Q: An arginine stands out on one strand of the target, a single-stranded DNA-specific exonuclease from Gammaproteobacteria, where it meets two aspartates and a phenylalanine of a nanobody binder.

The target sequence is: MLARGGQMFPEPLFDGHFRLLQQRLVGERHLKVMVEPVGGGPLLDGIAFNVDTALWPDNGVREVQLAYKLDINEFRGNRSLQIIIDNIWPI

The starting nanobody is: QVQLVESGGGLVQTGGSLRLSCAASGRTSDVNSMGWFRQAPGKEREFVSSIFLDDGNTFYANSVKGRFTISRDNAKNTVYLQMNSLKAEDTAVYYCAAWNFDYGGIGPGLEYAYWGQGTQVTVSS

Computed backbone of the complex, before any changes:
């Protein structure tokens, strides 16, 4: 795939260490989270689709490693940054 | 549309205890989570604790685990932060916040949260 200005590239996948501040299943199998980057940065909302519900949610997990994509959420006319989590690991 | 009023801050010696309260009023059905953040002078605001108002599940920052307890009284639309074994590093303005964790599918983030005015906690040795 060739790209000019990034339009043809696959979406970037990021990797990071986060504090897990809230978590809850929504829609049977999706884990919504609120996370804070370790080392500083804004609090982020995120969702991991189709998680293993035998493993998540786990209220004992305080920190996670995430593999994720960035996404722009629109809510009541406001735009905010959020993450789509491809993989989540407890630390 | 949601107003938050904190109370319970003050001056306390190291090892002491304080209990903060945050009363919510207005359209409180718009929120399903409440929590506490704190900001010391010259530092960024940091998360302290949160609670889901429906099922009571709680979350804590590592720096306060085992010393602080968040609780709720839904009949009074109030959450509390019981702070025990206080240390000098707990000195900060404590802010109550309320938000809807589930809204918009993914959630609106803390930019859409409601915030109280803050209450000062000072821990002296």
């Amino acid at each position: 795939m060739l790209a000019r200005g990034g339009q043809m590239f696959p979406e970037p996948l990021f990797d990071g260490h986060f504090r897990l501040l809230q978590q809850r299943l929504v829609g049977e199998r999706h884990l919504k989270v609120m996370v804070e980057p370790v080392g500083g940065g804004p609090l982020l909302d995120g969702i991991a689709f189709n998680v293993d519900t035998a493993l998540w949610p786990d209220n004992g997990v305080r920190e996670v490693q995430l593999a994720y994509k960035l996404d722009i959420n629109e809510f009541r006319g406001n735009r905010s940054l959020q993450i789509i989590i491809d993989n989540i690991w407890p630390i | 549309q949601v107003q938050l009023v904190e109370s319970g801050g003050g001056l306390v010696q190291t090892g002491g205890s304080l209990r903060l309260s945050c009363a919510a009023s207005g359209r409180t059905s718009d929120v399903n989570s409440m929590g506490w953040f704190r900001q010391a002078p010259g530092k960024e605001r940091e998360f302290v604790s949160s609670i889901f108002l429906d099922d009571g599940n709680t979350f804590y920052a590592n720096s306060v685990k085992g010393r602080f307890t968040i609780s709720r009284d839904n009949a009074k639309n109030t959450v509390y932060l019981q702070m025990n074994s206080l240390k000098a590093e707990d000195t900060a303005v404590y802010y109550c916040a309320a938000w809807n964790f589930d809204y918009g599918g993914i959630g609106p983030g803390l930019e859409y949260a409601y915030w109280g005015q803050g209450t000062q906690v000072t821990v002296s040795s």

How should I read the changes to it?

A: All structures and outcomes here are computed rather than measured, so every effect on binding is a prediction. Numbering runs sequentially along each chain, without an antibody scheme. Each change is made to the template, meaning the best binder so far.

Q: Take p.Phe52Tyr + p.Asn57Gln, in CDR2. Phe52 rests against the target's Gln22 and that arginine, Arg24, while Asn57 grazes target Asn59. Is this design predicted to bind more tightly than the template?

A: No; predicted binding is far weaker. The model cannot place the binder reliably, so there are no new contacts to read, and neither the added hydroxyl nor the longer amide can be blamed alone.

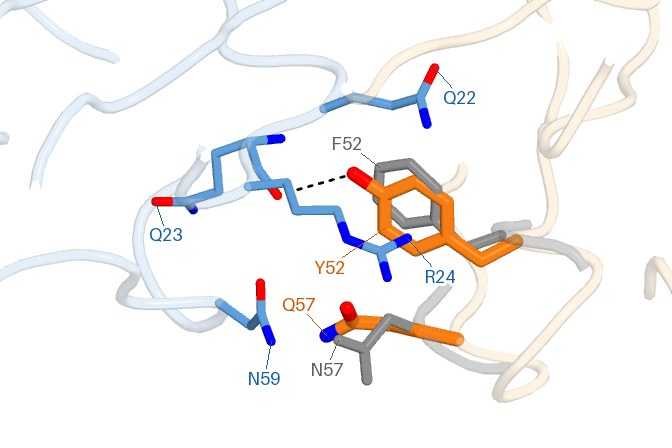
The p.Phe52Tyr + p.Asn57Gln sites, with old side chains gray, new ones orange, and target Gln22, Gln23, Arg24 and Asn59 blue. Only one of the repeated predictions is pictured each time, with dashes for its possible hydrogen bonds; the text counts only contacts that most of the models share.

Q: Ser33, in CDR1, hydrogen-bonds to target Gln22. Would p.Ser33Gly be expected to raise or lower binding?

A: Lower it, most likely, and by a lot. No dependable pose emerges. Glycine removes the hydroxyl and frees the backbone, and either could unsettle the contact with Gln22.

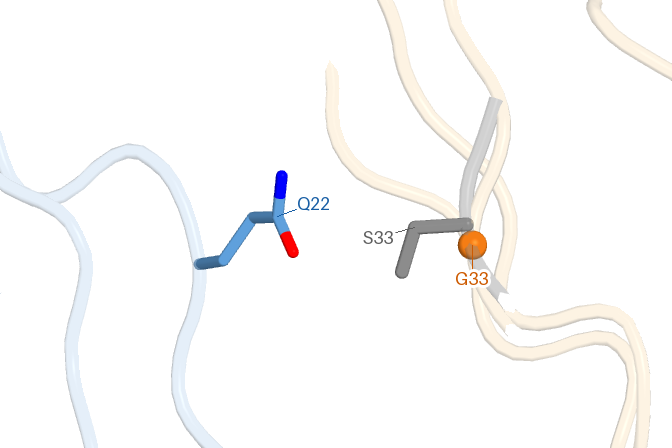
The p.Ser33Gly change beside target Gln22.

Q: Should I expect a boost from p.Phe52Val, which replaces the ring lying on target Gln22 and Arg24?

A: No, expect a steep decline, with the binder's placement uncertain. Valine is hydrophobic too, but probably too short to cover those side chains as a flat ring does.

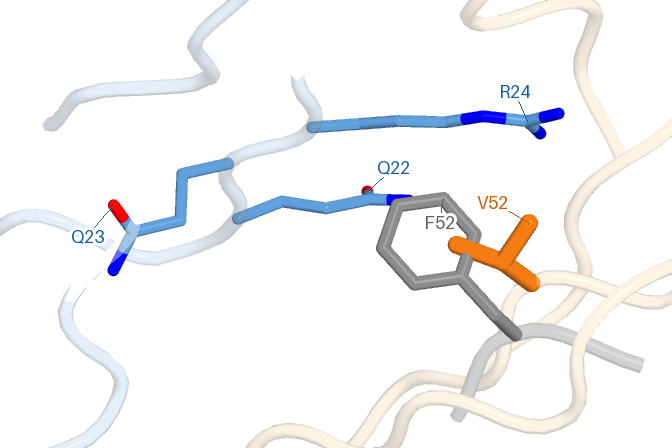
The p.Phe52Val change with target Gln22, Gln23 and Arg24.

Q: Asp54, in CDR2, forms a salt bridge with target Arg24. Does p.Asp54Ser favor or disfavor modelled binding?

A: It strongly disfavors binding in the prediction, and no trustworthy pose results. A short, neutral serine presumably cannot replace the carboxylate's attraction to arginine.

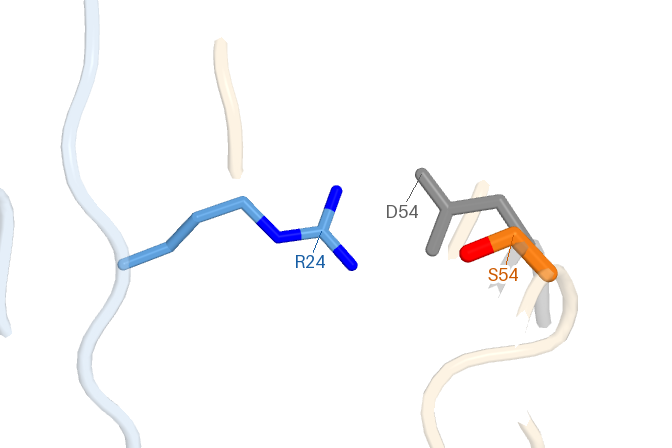
The p.Asp54Ser change beside target Arg24.

Q: With p.Phe52Met, a flexible chain replaces the ring against target Gln22 and Arg24. Is computed binding tighter than the template's?

A: No; modelled binding is much weaker, and the arrangement is unresolved. Methionine has more reach than valine, which suggests that hydrophobic length is no substitute for a rigid aromatic face.

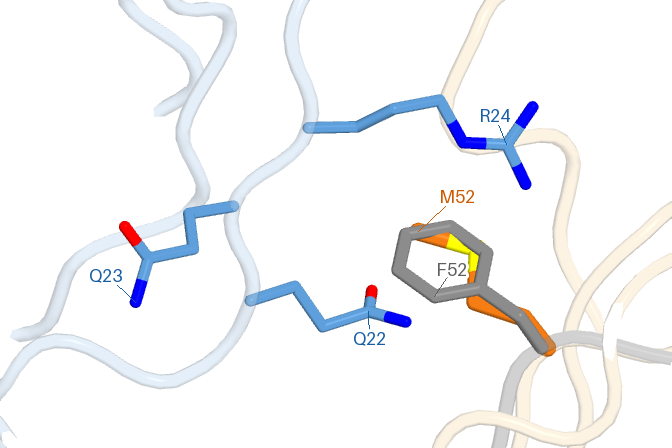
The p.Phe52Met change with target Gln22, Gln23 and Arg24.

Q: Would p.Asp54Tyr, putting a ring where the aspartate pairs with target Arg24, be expected to raise or lower binding?

A: It is predicted to lower it sharply. Tyrosine can stack on arginine, but no reliable pose shows that here. The lost charge is a likely cause, perhaps compounded by bulk.

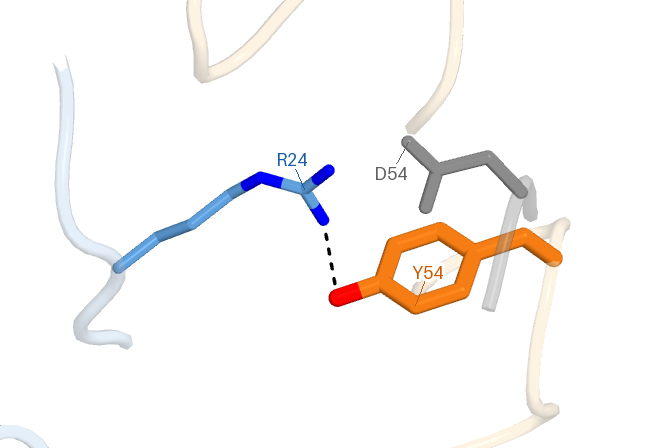
The p.Asp54Tyr change beside target Arg24.

Q: And p.Asp54Asn, which keeps the shape of that partner of target Arg24: should I expect a boost?

A: No, expect a decline, though a smaller one than with serine or tyrosine. The pose is again uncertain. Similar shape may soften the loss, but all three replacements are neutral, which points to the charge as important.

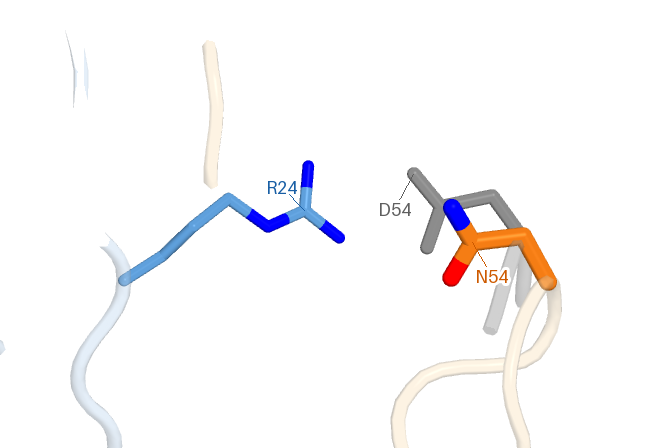
The p.Asp54Asn change beside target Arg24.

Q: Comment on p.Phe52Trp + p.Tyr112Val. Phe52 covers target Gln22 and Arg24, and Tyr112, in CDR3, leans on target Phe75.

A: The pair heavily disfavors predicted binding and leaves no credible pose. Tryptophan may be too large for its place, but its effect cannot be separated from the valine's.

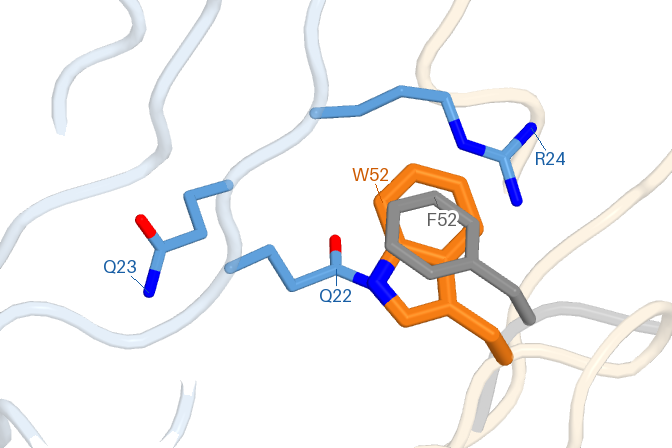
The p.Phe52Trp change with target Gln22, Gln23 and Arg24.

Q: Phe101, in CDR3, nestles among target Gln22, Gln23, Arg24, Lys32 and Val33. Is the p.Phe101Trp design expected to bind more tightly?

A: No; computed binding is weaker, and the new contacts cannot be assigned. A spot so surrounded may have little room for a larger ring.

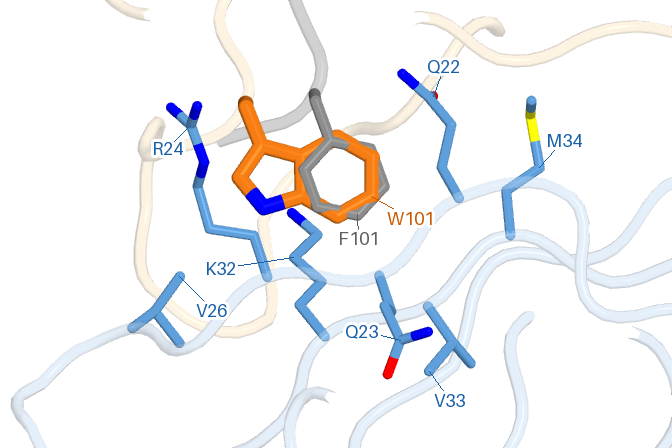
The p.Phe101Trp change among target Gln22, Gln23, Arg24, Val26, Lys32, Val33 and Met34.

Q: In that same cluster of target residues, is p.Phe101Arg predicted to raise or lower binding?

A: Lower it greatly, most likely, with no settled pose. It would bring positive charge near target Arg24 and Lys32 while giving up the ring, which may be why it fares worse than tryptophan.

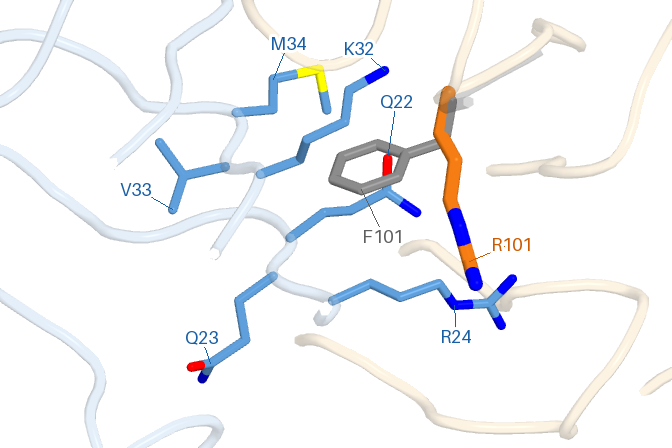
The p.Phe101Arg variant laid onto the template's pose, with target Gln22, Gln23, Arg24, Lys32, Val33 and Met34.

Q: The template is still the starting nanobody. Should I expect a boost from p.Tyr112Gln, replacing the ring that touches target Phe75?

A: Yes, a boost is predicted, and this design becomes the template. Gln112 holds no steady contact with the target. Elsewhere, binder Phe37 now meets target Leu21, binder Ser50 hydrogen-bonds to that leucine's backbone, and binder Asn62 rests on target Arg62. The benefit may come from how the whole binder settles, since contacts at the changed position do not explain it.

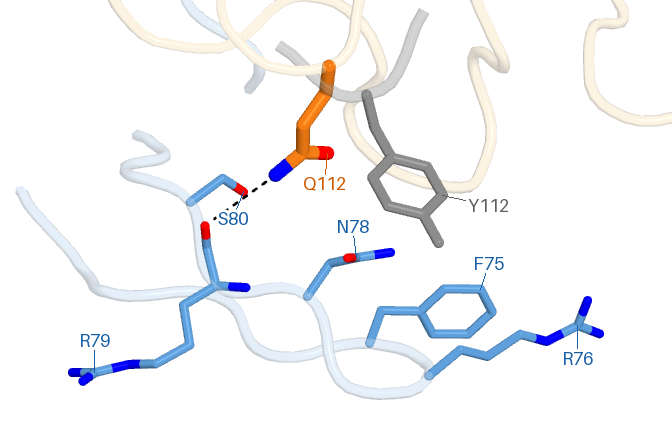
The p.Tyr112Gln change with target Phe75, Arg76, Asn78, Arg79 and Ser80.

Q: Gly104, in CDR3, only brushes target Lys32 and Asp45. Does p.Gly104Asp favor or disfavor predicted binding?

A: It disfavors it in the model. Asp104 finds no lasting partner, and binder Asp102 loses a backbone hydrogen bond with target Lys32. The loop may need glycine's flexibility, or target Asp45 may repel the new charge.

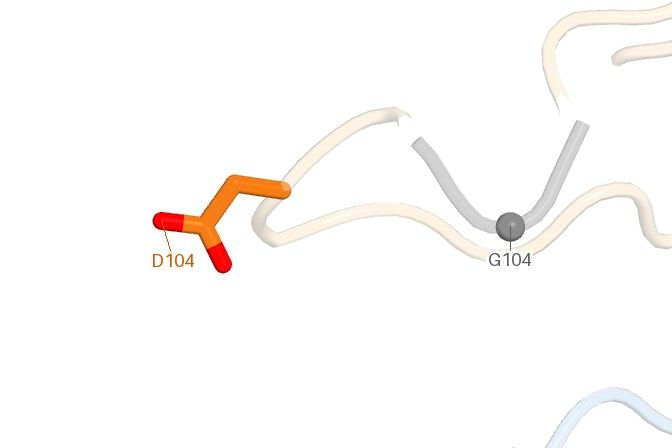
The p.Gly104Asp change, with the old binder laid onto the new pose and no target residue near enough to draw.

Q: Trp99, also in CDR3, hydrogen-bonds to target Gln22 and lies against both it and Met34. Is p.Trp99Leu expected to give tighter binding than the template?

A: No; predicted binding is weaker. Leu99 makes no consistent contact, and the pose shifts. Binder Ser50 trades its bond to target Leu21 for one to Gln22, and binder Asp102 gains a salt bridge with target Arg24. However, binder Phe37 comes off target Leu21, and binder Phe52 off Gln22. The large ring with its hydrogen-bond donor probably helps seat the binder.

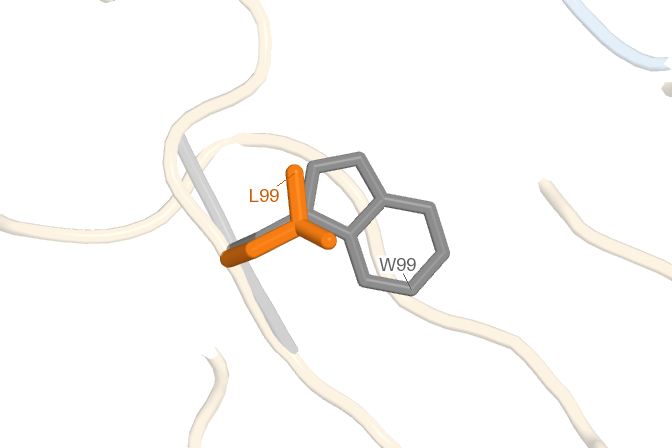
The p.Trp99Leu change, with the old binder overlaid on the new pose and no target residue within drawing range.

Q: Phe59, in CDR2, spans target Leu21, Gln22 and Gln23. Would p.Phe59Asn be expected to raise or lower binding?

A: Lower it, the prediction says. The new asparagine still touches Leu21 and hydrogen-bonds to its backbone, but misses both glutamines. Contacts from binder Asn57, Lys65 and Asp102 to target Asn59, Arg62 and Lys32, respectively, also go. The new bond apparently cannot repay the ring's broad coverage.

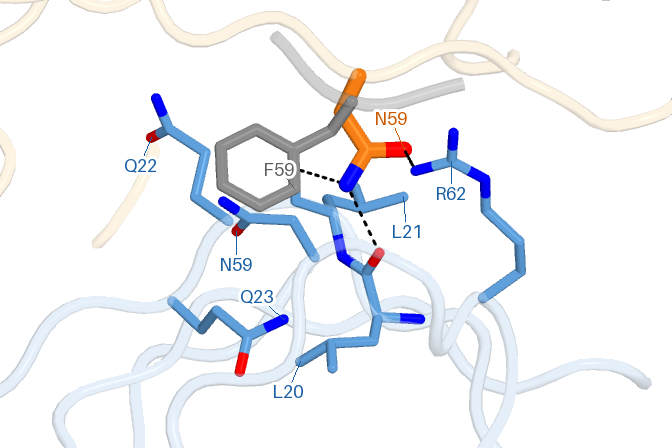
The p.Phe59Asn change with target Leu20, Leu21, Gln22, Gln23, Asn59 and Arg62.

Q: Ser50, in CDR2, hydrogen-bonds to the backbone of target Leu21. Should I expect p.Ser50Gln to boost binding?

A: No, expect a large decline, without a believable pose. Glutamine can also hydrogen-bond, but may be too long to fit so close to the target's strand.

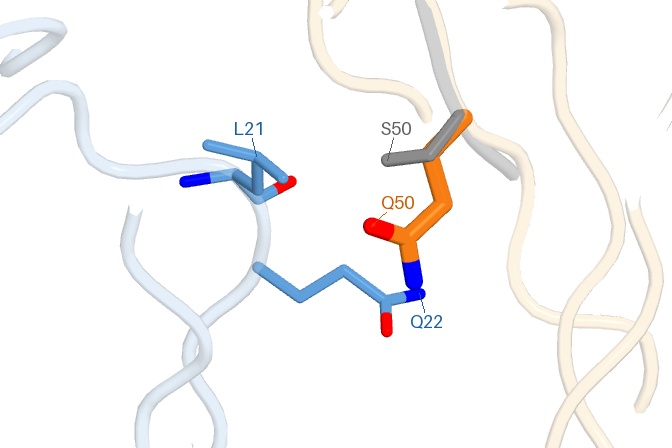
The p.Ser50Gln variant laid onto the template's pose, beside target Leu21 and Gln22.

Q: Comment on p.Ser50Gly, which removes the side chain at that contact with target Leu21.

A: It strongly disfavors modelled binding, and the binder's position is unclear. With both a larger and a smaller residue faring poorly, the position seems to need a compact side chain bearing a hydroxyl.

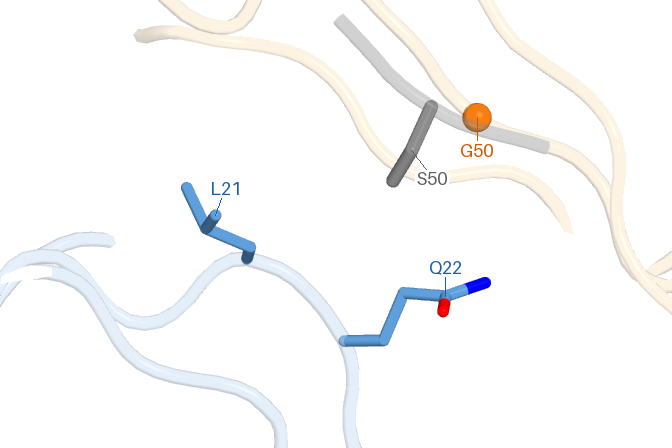
The p.Ser50Gly change beside target Leu21 and Gln22.

Q: Consider p.Gly109Asp + p.Leu110Met, in CDR3. In the template, Gly109 skims target Leu43 and Leu110 has no stable contact. Is this design expected to bind more tightly?

A: Yes, it is predicted to, and both changes join p.Tyr112Gln in the template. Asp109 sits against target Pro42 and hydrogen-bonds to the backbone of Leu43 through both its own backbone and its side chain. Met110 lies on target Met34 and Leu43, and binder Ile106 reaches target Asp45.

In exchange, binder Phe37 and Ser50 let go of target Leu21, and binder Asp102 loses its backbone bond with target Lys32. Fastening the loop to exposed backbone while covering a hydrophobic patch plausibly outweighs that, though neither change can take the credit alone.

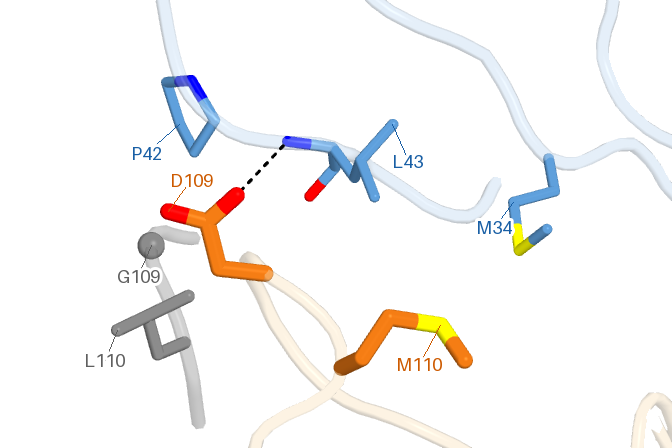
The p.Gly109Asp + p.Leu110Met changes with target Met34, Pro42 and Leu43.

Q: Binder Trp99 still hydrogen-bonds to target Gln22 and presses on it and Met34. Would p.Trp99Tyr be expected to raise or lower binding?

A: Raise it, most likely, and by a wide margin, so this change is kept too. Tyr99 preserves the same contacts. Around it, binder Ser50 gains a hydrogen bond to target Gln22, and binder Tyr60 and Phe101 gain backbone hydrogen bonds with target Arg62 and Lys32, respectively. Unlike leucine, tyrosine retains both a ring and a donor, and its slimmer shape may let its neighbors settle closer than tryptophan does.

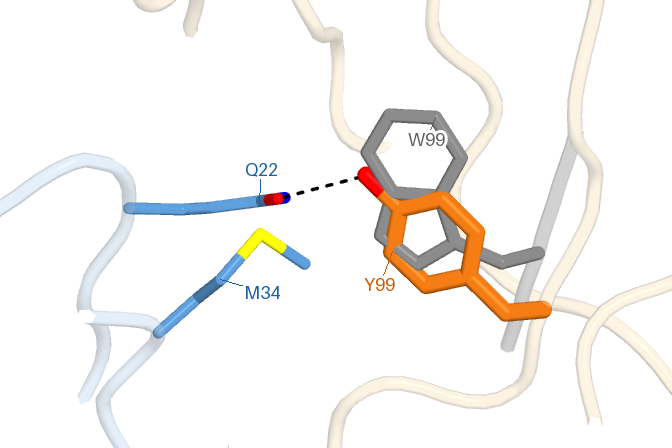
The p.Trp99Tyr change with target Gln22 and Met34.

Q: Which design is best overall?

A: The one carrying p.Trp99Tyr + p.Gly109Asp + p.Leu110Met + p.Tyr112Gln. It is predicted to bind far better than the starting nanobody, and its interface is modelled with confidence.

Its sequence is: QVQLVESGGGLVQTGGSLRLSCAASGRTSDVNSMGWFRQAPGKEREFVSSIFLDDGNTFYANSVKGRFTISRDNAKNTVYLQMNSLKAEDTAVYYCAAYNFDYGGIGPDMEQAYWGQGTQVTVSS

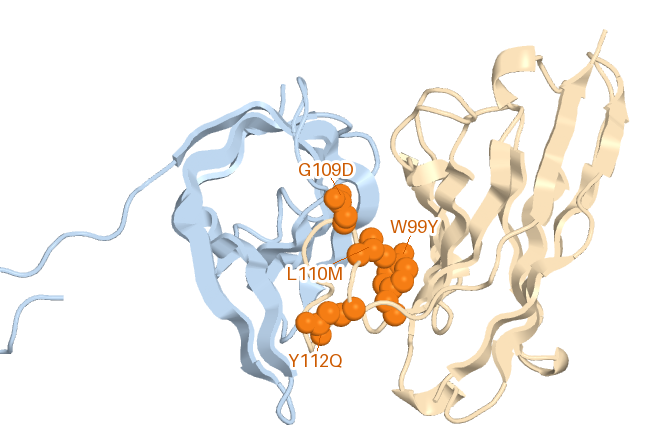
The whole final complex, with the target pale blue, the binder pale orange, and side chains that differ from the start as orange spheres.

Q: What does this target want from a binder?

A: The predictions favor surrounding target Gln22 with hydroxyls and rings: serines at binder positions 33 and 50, tyrosine at 99, and phenylalanines at 52, 59 and 101 along the strand from Leu21 to Arg24. Target Arg24 is best met by negative charge, from binder Asp54 alongside Asp55 and Asp102. In CDR3, they favor Asp109 and Met110 together against target Met34, Pro42 and Leu43, and glutamine over tyrosine at 112, where it ends up touching target Ser80.

They argue against resizing those phenylalanines or serines, neutralizing Asp54, placing arginine at 101, putting aspartate in place of Gly104, or giving up the hydrogen-bonding ring at 99.